The surface that this antibody Fv covered in the models was a helix, the strand beside it and a nearby pair of lysines on a bacterial D,D-heptose 1,7-bisphosphate phosphatase. It offered a mixture of hydrophobic side chains, charged groups and exposed backbone.

The target sequence was: MEKNNCIMTKKYIFLDRDGVIFKYRQNRYVNCVDDIEYIDGSLLALKKLHSAGVSVIVISNQAGVGKGLMMTEALSKITERMLDDAAKAGGEILDVFYCTHNVDENCDCRKPRPGLIFSAAKKYGFDPSKTYLIGDNISDIEAGRNGGCKTILVKTGNAALKPSDEWTAKPDFIEPDLLSAVKRVLNEDFGLI

The starting Fv was: VH: QVQLVQSGAEVKKPGSSVKVSCKASGYTFTVSHINWVRQAPGQGLEWMGRVNVFYGKTDYAEKFKKRVTITADKSTSTAYMELSSLRSEDTAVYYCARELLWSNALDYWGQGTLVTVSS VL: EIVLTQSPDFQSVTPKEKVTITCSANSAISDVYWYQQKPDQSPKLWVHGTSNLASGVPSRFSGSGSGTDFTLTINSLEAEDAATYYCHHYYNLPLTFGGGTKVEIK

Backbone model:
Amino acid sequence: MEKNNCIMTKKYIFLDRDGVIFKYRQNRYVNCVDDIEYIDGSLLALKKLHSAGVSVIVISNQAGVGKGLMMTEALSKITERMLDDAAKAGGEILDVFYCTHNVDENCDCRKPRPGLIFSAAKKYGFDPSKTYLIGDNISDIEAGRNGGCKTILVKTGNAALKPSDEWTAKPDFIEPDLLSAVKRVLNEDFGLI
Amino acid sequence: QVQLVQSGAEVKKPGSSVKVSCKASGYTFTVSHINWVRQAPGQGLEWMGRVNVFYGKTDYAEKFKKRVTITADKSTSTAYMELSSLRSEDTAVYYCARELLWSNALDYWGQGTLVTVSS
Amino acid sequence: EIVLTQSPDFQSVTPKEKVTITCSANSAISDVYWYQQKPDQSPKLWVHGTSNLASGVPSRFSGSGSGTDFTLTINSLEAEDAATYYCHHYYNLPLTFGGGTKVEIK
């Protein structure tokens, strides 16, 4: 009897969407495909993660759907474009987890609550403490800590404007952008270039 | 208007195969799973498996894993379920159902396809 | 594998009375999802994420529960509510259903 013991440990990472992959729109939100703009280097970051065998899971609050401000189909088209653009750039987004509740629905999935992290970890059978959450907002960092992840705050969104002593959760690392954050993750915890 | 329209009823002999189609319209097909659920006469719902339409990746219930193949054709917005080595206990109504990638719900169902396996 | 056990299998209820349907998992799960099925029809999503009513579902329906025990309640039964109700989970694979609870008008 011949046993095949080639074990490839699947590795995962959580990325916020707005302010991490997409440019943050301070006065307007991403409500349609035409609103999509990528942060410089974000598609390359997705390529580097894919090439290193790290599976990307996007988590995002999308309360506009629950408020009736955005149609579910619009979110679907934005998501299709994001998946397609990542694939064309040589990357891959394994899955997306959105909280589409209205803010007053008291759900457990809206960040800073960790429900989306737990849902993804259960779905793919991994320990969140073995990965990172990369976000642009302190609510992302708080969600990551509540979920047991290591956390990286990127400066491509709005949250870096607050003094660090007012933060409800402190990130484990701060990086300028997603590409820099990914290079850190690949060099330090996954032993890859 | 989201619709899932399935192929028509089939009568099959034991040992043969059946391939049921599920044509989707009114939504972005690729950002979904298509799930297949069957219901034997007078019985409950039984999940068979699903396909991630964007990547073509599948998950199968262990009971069906050796006999079922679930596929999706992006160009025609159509999913397929093929069940081989049919037995009389495979007589059931077969449903396709949409699962949006970020939801854990089967929010739209096809009309069902009756497959009758008789010797 | 998660096994969902529904109770009762069947109930016949006088109009306007309360209906309670339970769904018990053999180990803790995060949420259940409820489907309504009328004879010769496809199932319809009725409640998602344990307590959130699907679009068009009357407010007389409510869902609750956590851990291993979940409930679908109809607080005042109407004639159109006569159907079979199934609970369902997405905790892990396979994505199993409960055995169903048939509700009839007495």

Residues were numbered sequentially along each chain, not by an antibody scheme. All structures, and all verdicts on whether a mutation helped or hurt binding, came from computation rather than measurement.

At the outset, heavy-chain T28, T30, V31 and F54 lay along the target helix, from E73 to D84. Heavy-chain Y55 and K57 met the target loop around E92, while heavy-chain W102 spanned helix and strand. Each round began from the best design so far, the incumbent, and was compared with it.

Round one paired heavy-chain T28E and F54Q, and was disfavored by the calculation. The threonine had hydrogen-bonded to target E73, and the phenylalanine had rested against target L83 and D84. The variant could not be placed reliably. An acid among acids or the loss of a hydrophobic ring could each have been responsible.

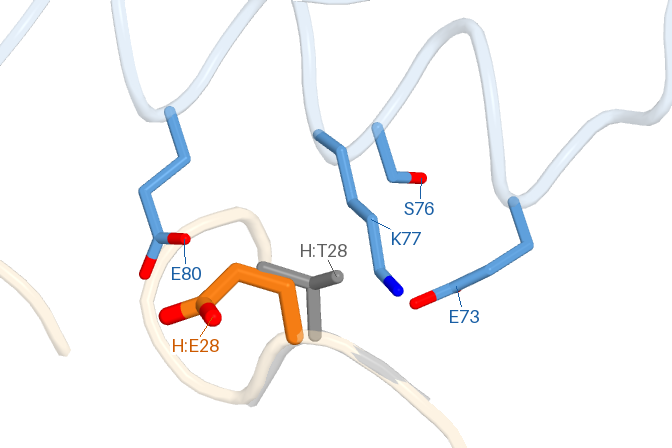
Heavy-chain T28E is laid onto the earlier pose near target E73, S76, K77 and E80, with the old side chain gray, the new one orange and the target's residues blue. In every panel, a dashed line is a polar contact in that particular model; the text counts only contacts that most of the models share.

Round two paired heavy-chain I34M with light-chain Y91Q, and the calculation favored it. The glutamine lay against target K122, as the tyrosine had, and heavy-chain position 34 had no lasting contact before or after. The contacts did not explain the gain. Both mutations entered the incumbent.

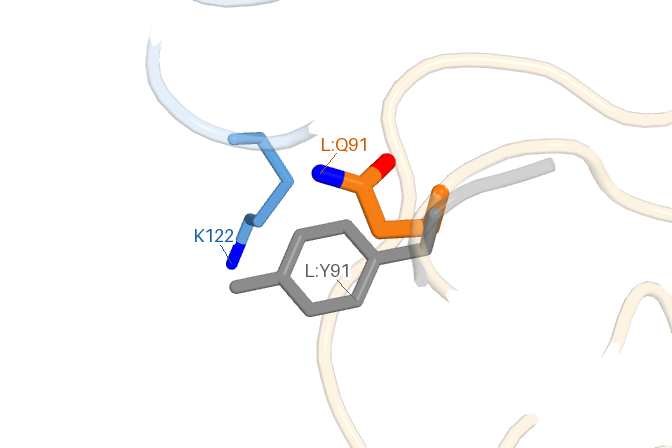
Light-chain Y91Q is shown beside target K122.

In round three, heavy-chain T28K alone was strongly disfavored. Lysine might have seemed a natural partner for target E73 and E80, yet no dependable binding arrangement emerged. Threonine's compact shape and hydrogen bonding probably mattered more than complementary charge.

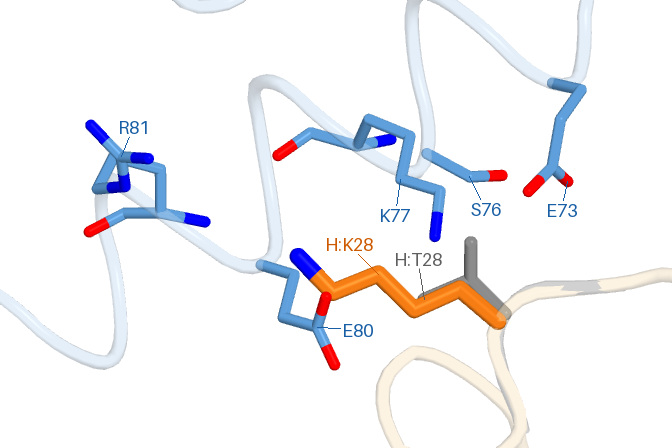
Heavy-chain T28K is laid onto the earlier pose near target E73, K77, E80 and R81.

Heavy-chain L101K followed in round four, and the calculation disfavored it by a wide margin. The leucine, in CDR-H3, had nestled against target V96, whereas the lysine variant's placement was uncertain. Bringing a charge into that hydrophobic contact was a likely cost.

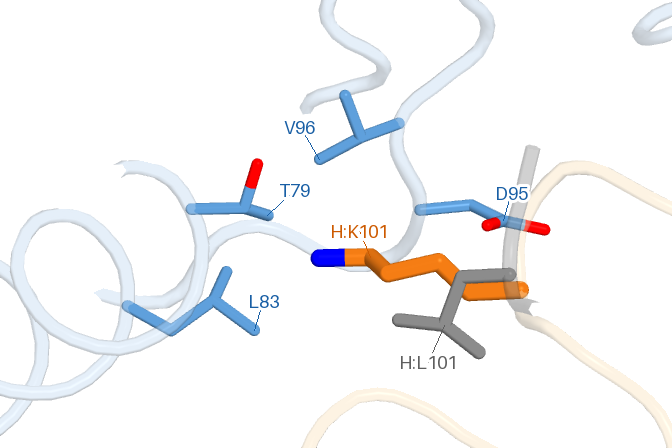
Heavy-chain L101K appears with target T79, L83, D95 and V96.

Round five combined heavy-chain Y27D with light-chain N92I and was heavily disfavored. The original residues had only grazed target E73 and K122, respectively, so their contacts hardly explained why the model lost its convincing fit. The tyrosine may have supported the shape of CDR-H1.

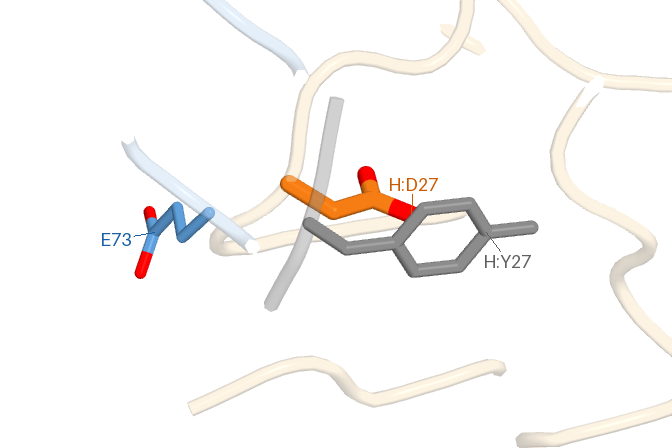
Heavy-chain Y27D is shown near target E73.

Round six brought heavy-chain V31I and L100P, which the calculation sharply disfavored. The valine had fitted against target S76, T79 and E80, while the leucine had brushed target T72 and S76. With no trustworthy complex to inspect, the suspects were crowding by the larger isoleucine and distortion of CDR-H3 by proline, which restricts the backbone.

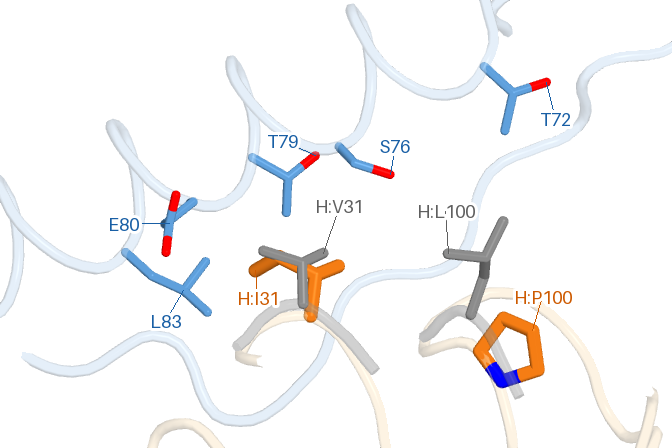
Heavy-chain V31I and L100P appear with target T72, S76, T79, E80 and L83.

In round seven, heavy-chain V31I with Y55M was also strongly disfavored. The tyrosine had lain along target E92, I93 and L94 and hydrogen-bonded to the backbone of I93. Methionine lacks both ring and hydroxyl, and the docking became uncertain. V31I was never tried alone, so its share remained unknown.

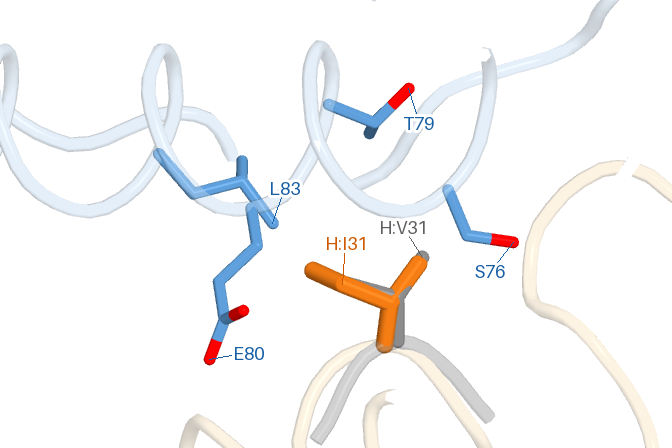
Heavy-chain V31I is shown with target S76, T79, E80 and L83.

Round eight tried heavy-chain L101D, and the calculation disfavored it heavily. Where leucine had met target V96, aspartate yielded no well-defined complex. Both signs of charge had now fared badly here, suggesting a need for nonpolar packing.

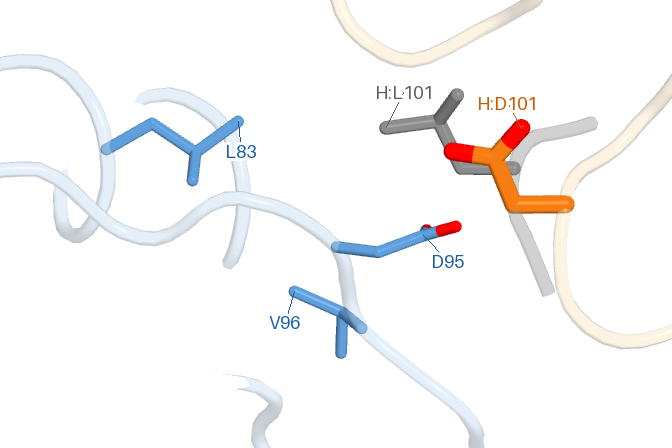
Heavy-chain L101D appears with target L83, D95 and V96.

Heavy-chain T28Y and H33Q, in round nine, were disfavored by a large margin. The threonine had supplied its hydrogen bonds to target E73, while the histidine had only just reached target K123. The variant had no clear orientation. A bulky ring at position 28 was a plausible cause, though the two effects could not be separated.

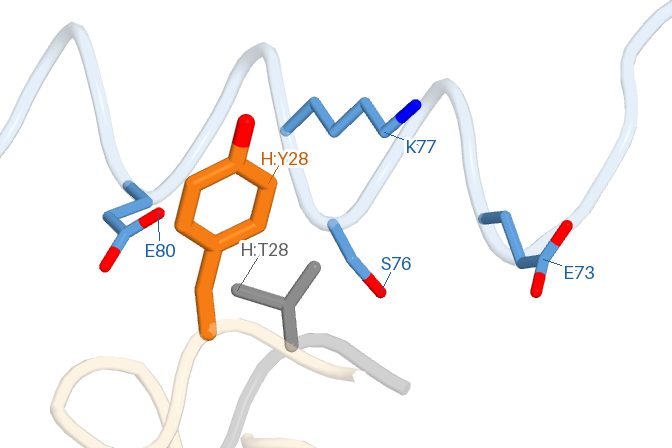
Heavy-chain T28Y is shown with target E73, S76, K77 and E80.

Round ten joined heavy-chain F54V and W102R, a pair the calculation strongly disfavored. The phenylalanine had covered target L83 and D84, and the tryptophan had covered target L75, S76 and Y98. No reliable fit survived, perhaps because a small valine and a charged arginine could not replace those broad aromatic surfaces.

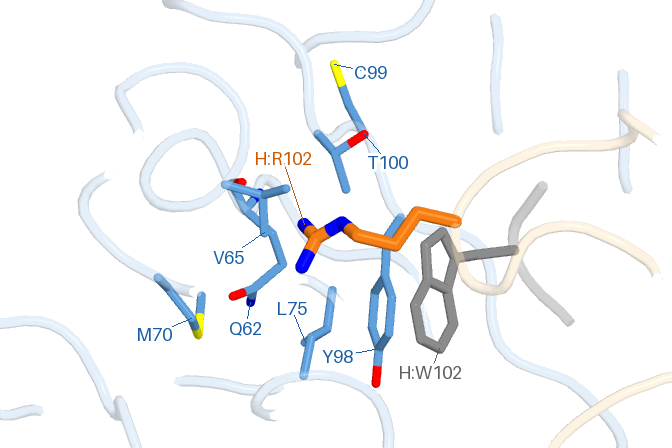
Heavy-chain W102R is laid onto the earlier pose near target M70, L75, Y98 and T100.

In round eleven, heavy-chain Y55Q and L101F were sharply disfavored. The mutations replaced the ring bonded to target I93 and the leucine against target V96, and left the binding geometry unresolved. Glutamine may have lacked tyrosine's reach and flat face, and phenylalanine, although hydrophobic, may have fitted poorly.

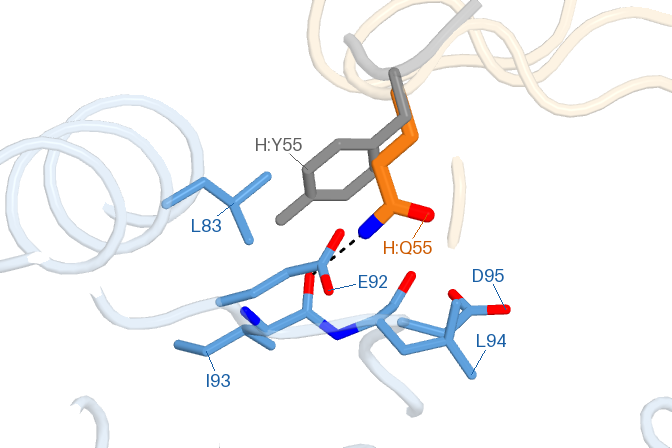
Heavy-chain Y55Q appears with target L83, E92, I93, L94 and D95.

Round twelve combined heavy-chain H33Y with light-chain N52Q and was favored by the calculation. Where histidine had skimmed target K123, tyrosine formed a hydrogen bond, presumably because its hydroxyl reached farther. Light-chain position 52 kept a faint contact with target H101 and lost one with E105. The new bond was an attractive explanation, but neither mutation was tested alone. Both were carried forward.

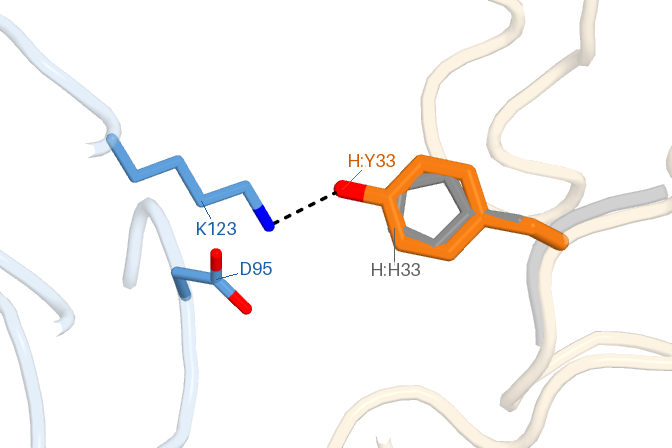
Heavy-chain H33Y is shown with target D95 and K123.

Round thirteen introduced heavy-chain Y27S and T28D, and the calculation heavily disfavored them. The tyrosine had lightly touched target E73, while the threonine had bonded to it and leaned on target S76 and E80. The new complex was poorly defined. Aspartate is close to threonine in size, but its charge may have repelled the glutamates, and losing the neighboring ring may have loosened the loop.

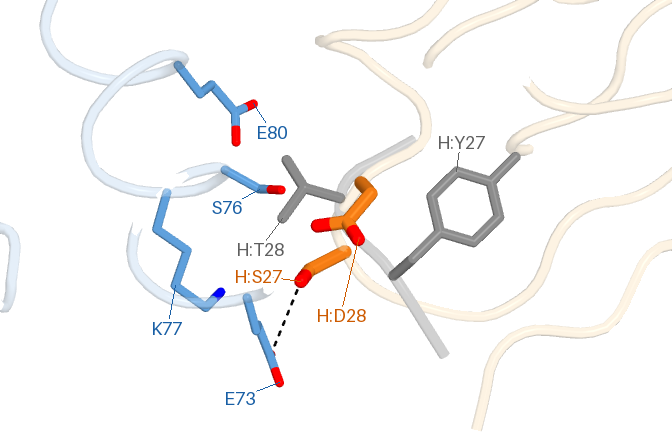
Heavy-chain T28D and Y27S appear with target E73, S76, K77 and E80.

Light-chain A54V and L93K, in round fourteen, were favored. These positions, in CDR-L2 and CDR-L3, made no consistent contact with the target in either form, so the interface offered no direct explanation. Both mutations joined the incumbent.

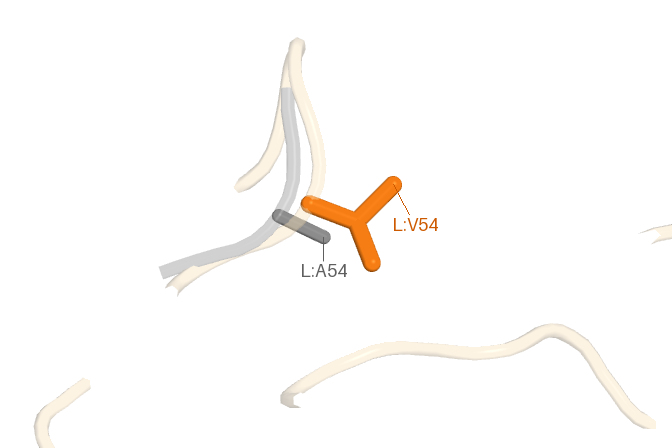
Light-chain A54V is shown with no target residue close enough to be drawn.

Round fifteen tested heavy-chain T28R with K57T, which the calculation disfavored by a wide margin. This removed both the threonine bonded to target E73 and the lysine that formed a salt bridge with target E92. Either loss might have explained why the Fv found no convincing position.

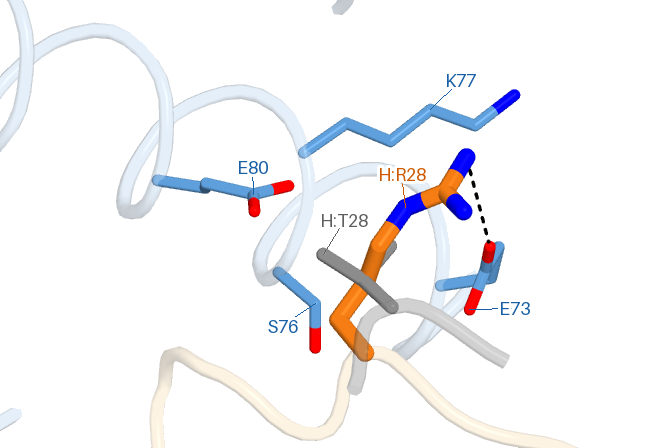
Heavy-chain T28R appears with target E73, S76, K77 and E80.

In round sixteen, light-chain Y90L alone was favored by the calculation and was kept. Neither side chain at this CDR-L3 position steadily engaged the target. The gain belonged to this mutation, but its cause was presumably indirect, perhaps a change in how the binder's loops packed together.

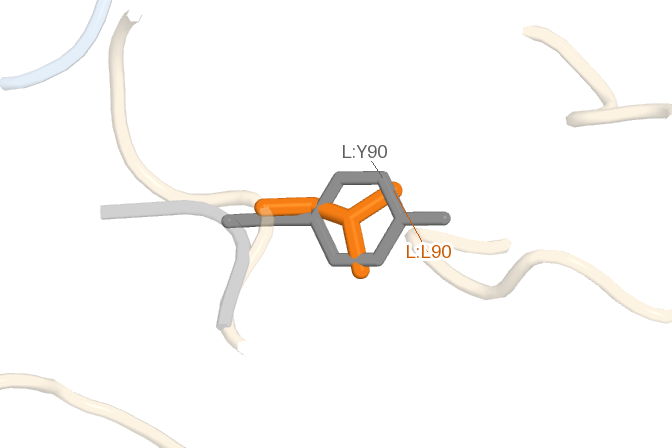
Light-chain Y90L is shown with no target residue near enough to be drawn.

Round seventeen paired heavy-chain Y27W and Y33K, and was strongly disfavored. Tryptophan grazed target E73 much as tyrosine had. At position 33, however, the hydrogen bond to target K123 gave way to two positive charges close together. Repulsion was the likelier cause, although the tryptophan could have contributed.

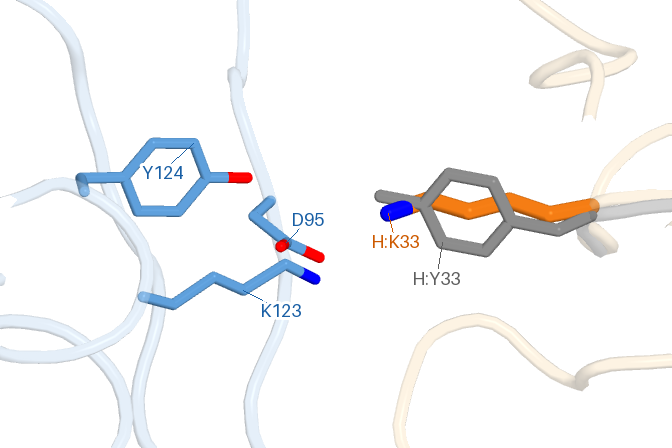
Heavy-chain Y33K appears with target D95, K123 and Y124.

The best design overall was therefore the incumbent from round sixteen, carrying heavy-chain H33Y and I34M and light-chain N52Q, A54V, Y90L, Y91Q and L93K. The calculation favored it greatly over the start, and its interface was predicted with confidence.

Its sequence was: VH: QVQLVQSGAEVKKPGSSVKVSCKASGYTFTVSYMNWVRQAPGQGLEWMGRVNVFYGKTDYAEKFKKRVTITADKSTSTAYMELSSLRSEDTAVYYCARELLWSNALDYWGQGTLVTVSS VL: EIVLTQSPDFQSVTPKEKVTITCSANSAISDVYWYQQKPDQSPKLWVHGTSQLVSGVPSRFSGSGSGTDFTLTINSLEAEDAATYYCHHLQNKPLTFGGGTKVEIK

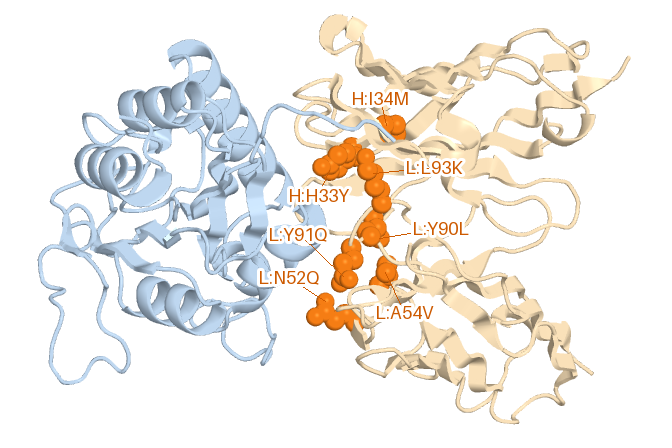
The whole final complex is shown with the target pale blue, the binder pale orange and the side chains that differ from the start as orange spheres.

So what did this target want from a binder? Along its helix, the predictions favored keeping small hydroxyl-bearing residues, with heavy-chain T28 and T30 hydrogen-bonded to target E73 and E80, and compact heavy-chain V31 alongside. Hydrophobic packing came from heavy-chain F54 on target L83, heavy-chain L101 on target V96, and heavy-chain W102 on target L75 and Y98. At the target loop, heavy-chain Y55 bonded to the I93 backbone and heavy-chain K57 paired with E92.

Elsewhere, the predictions favored designs with neutral polar partners. In the final model, heavy-chain Y33 bonded to target K123, light-chain Q52 bonded to target H101, and light-chain Q91 lay against target K122. Positions outside direct contact also offered gains, most clearly light-chain L90.

The clearest things to avoid were a charge at heavy-chain 101 and replacement of heavy-chain T28, even by an apparently complementary lysine. On the less certain evidence of paired mutations, the predictions also disfavored stripping aromatic rings from the heavy-chain contacts or setting a lysine opposite target K123.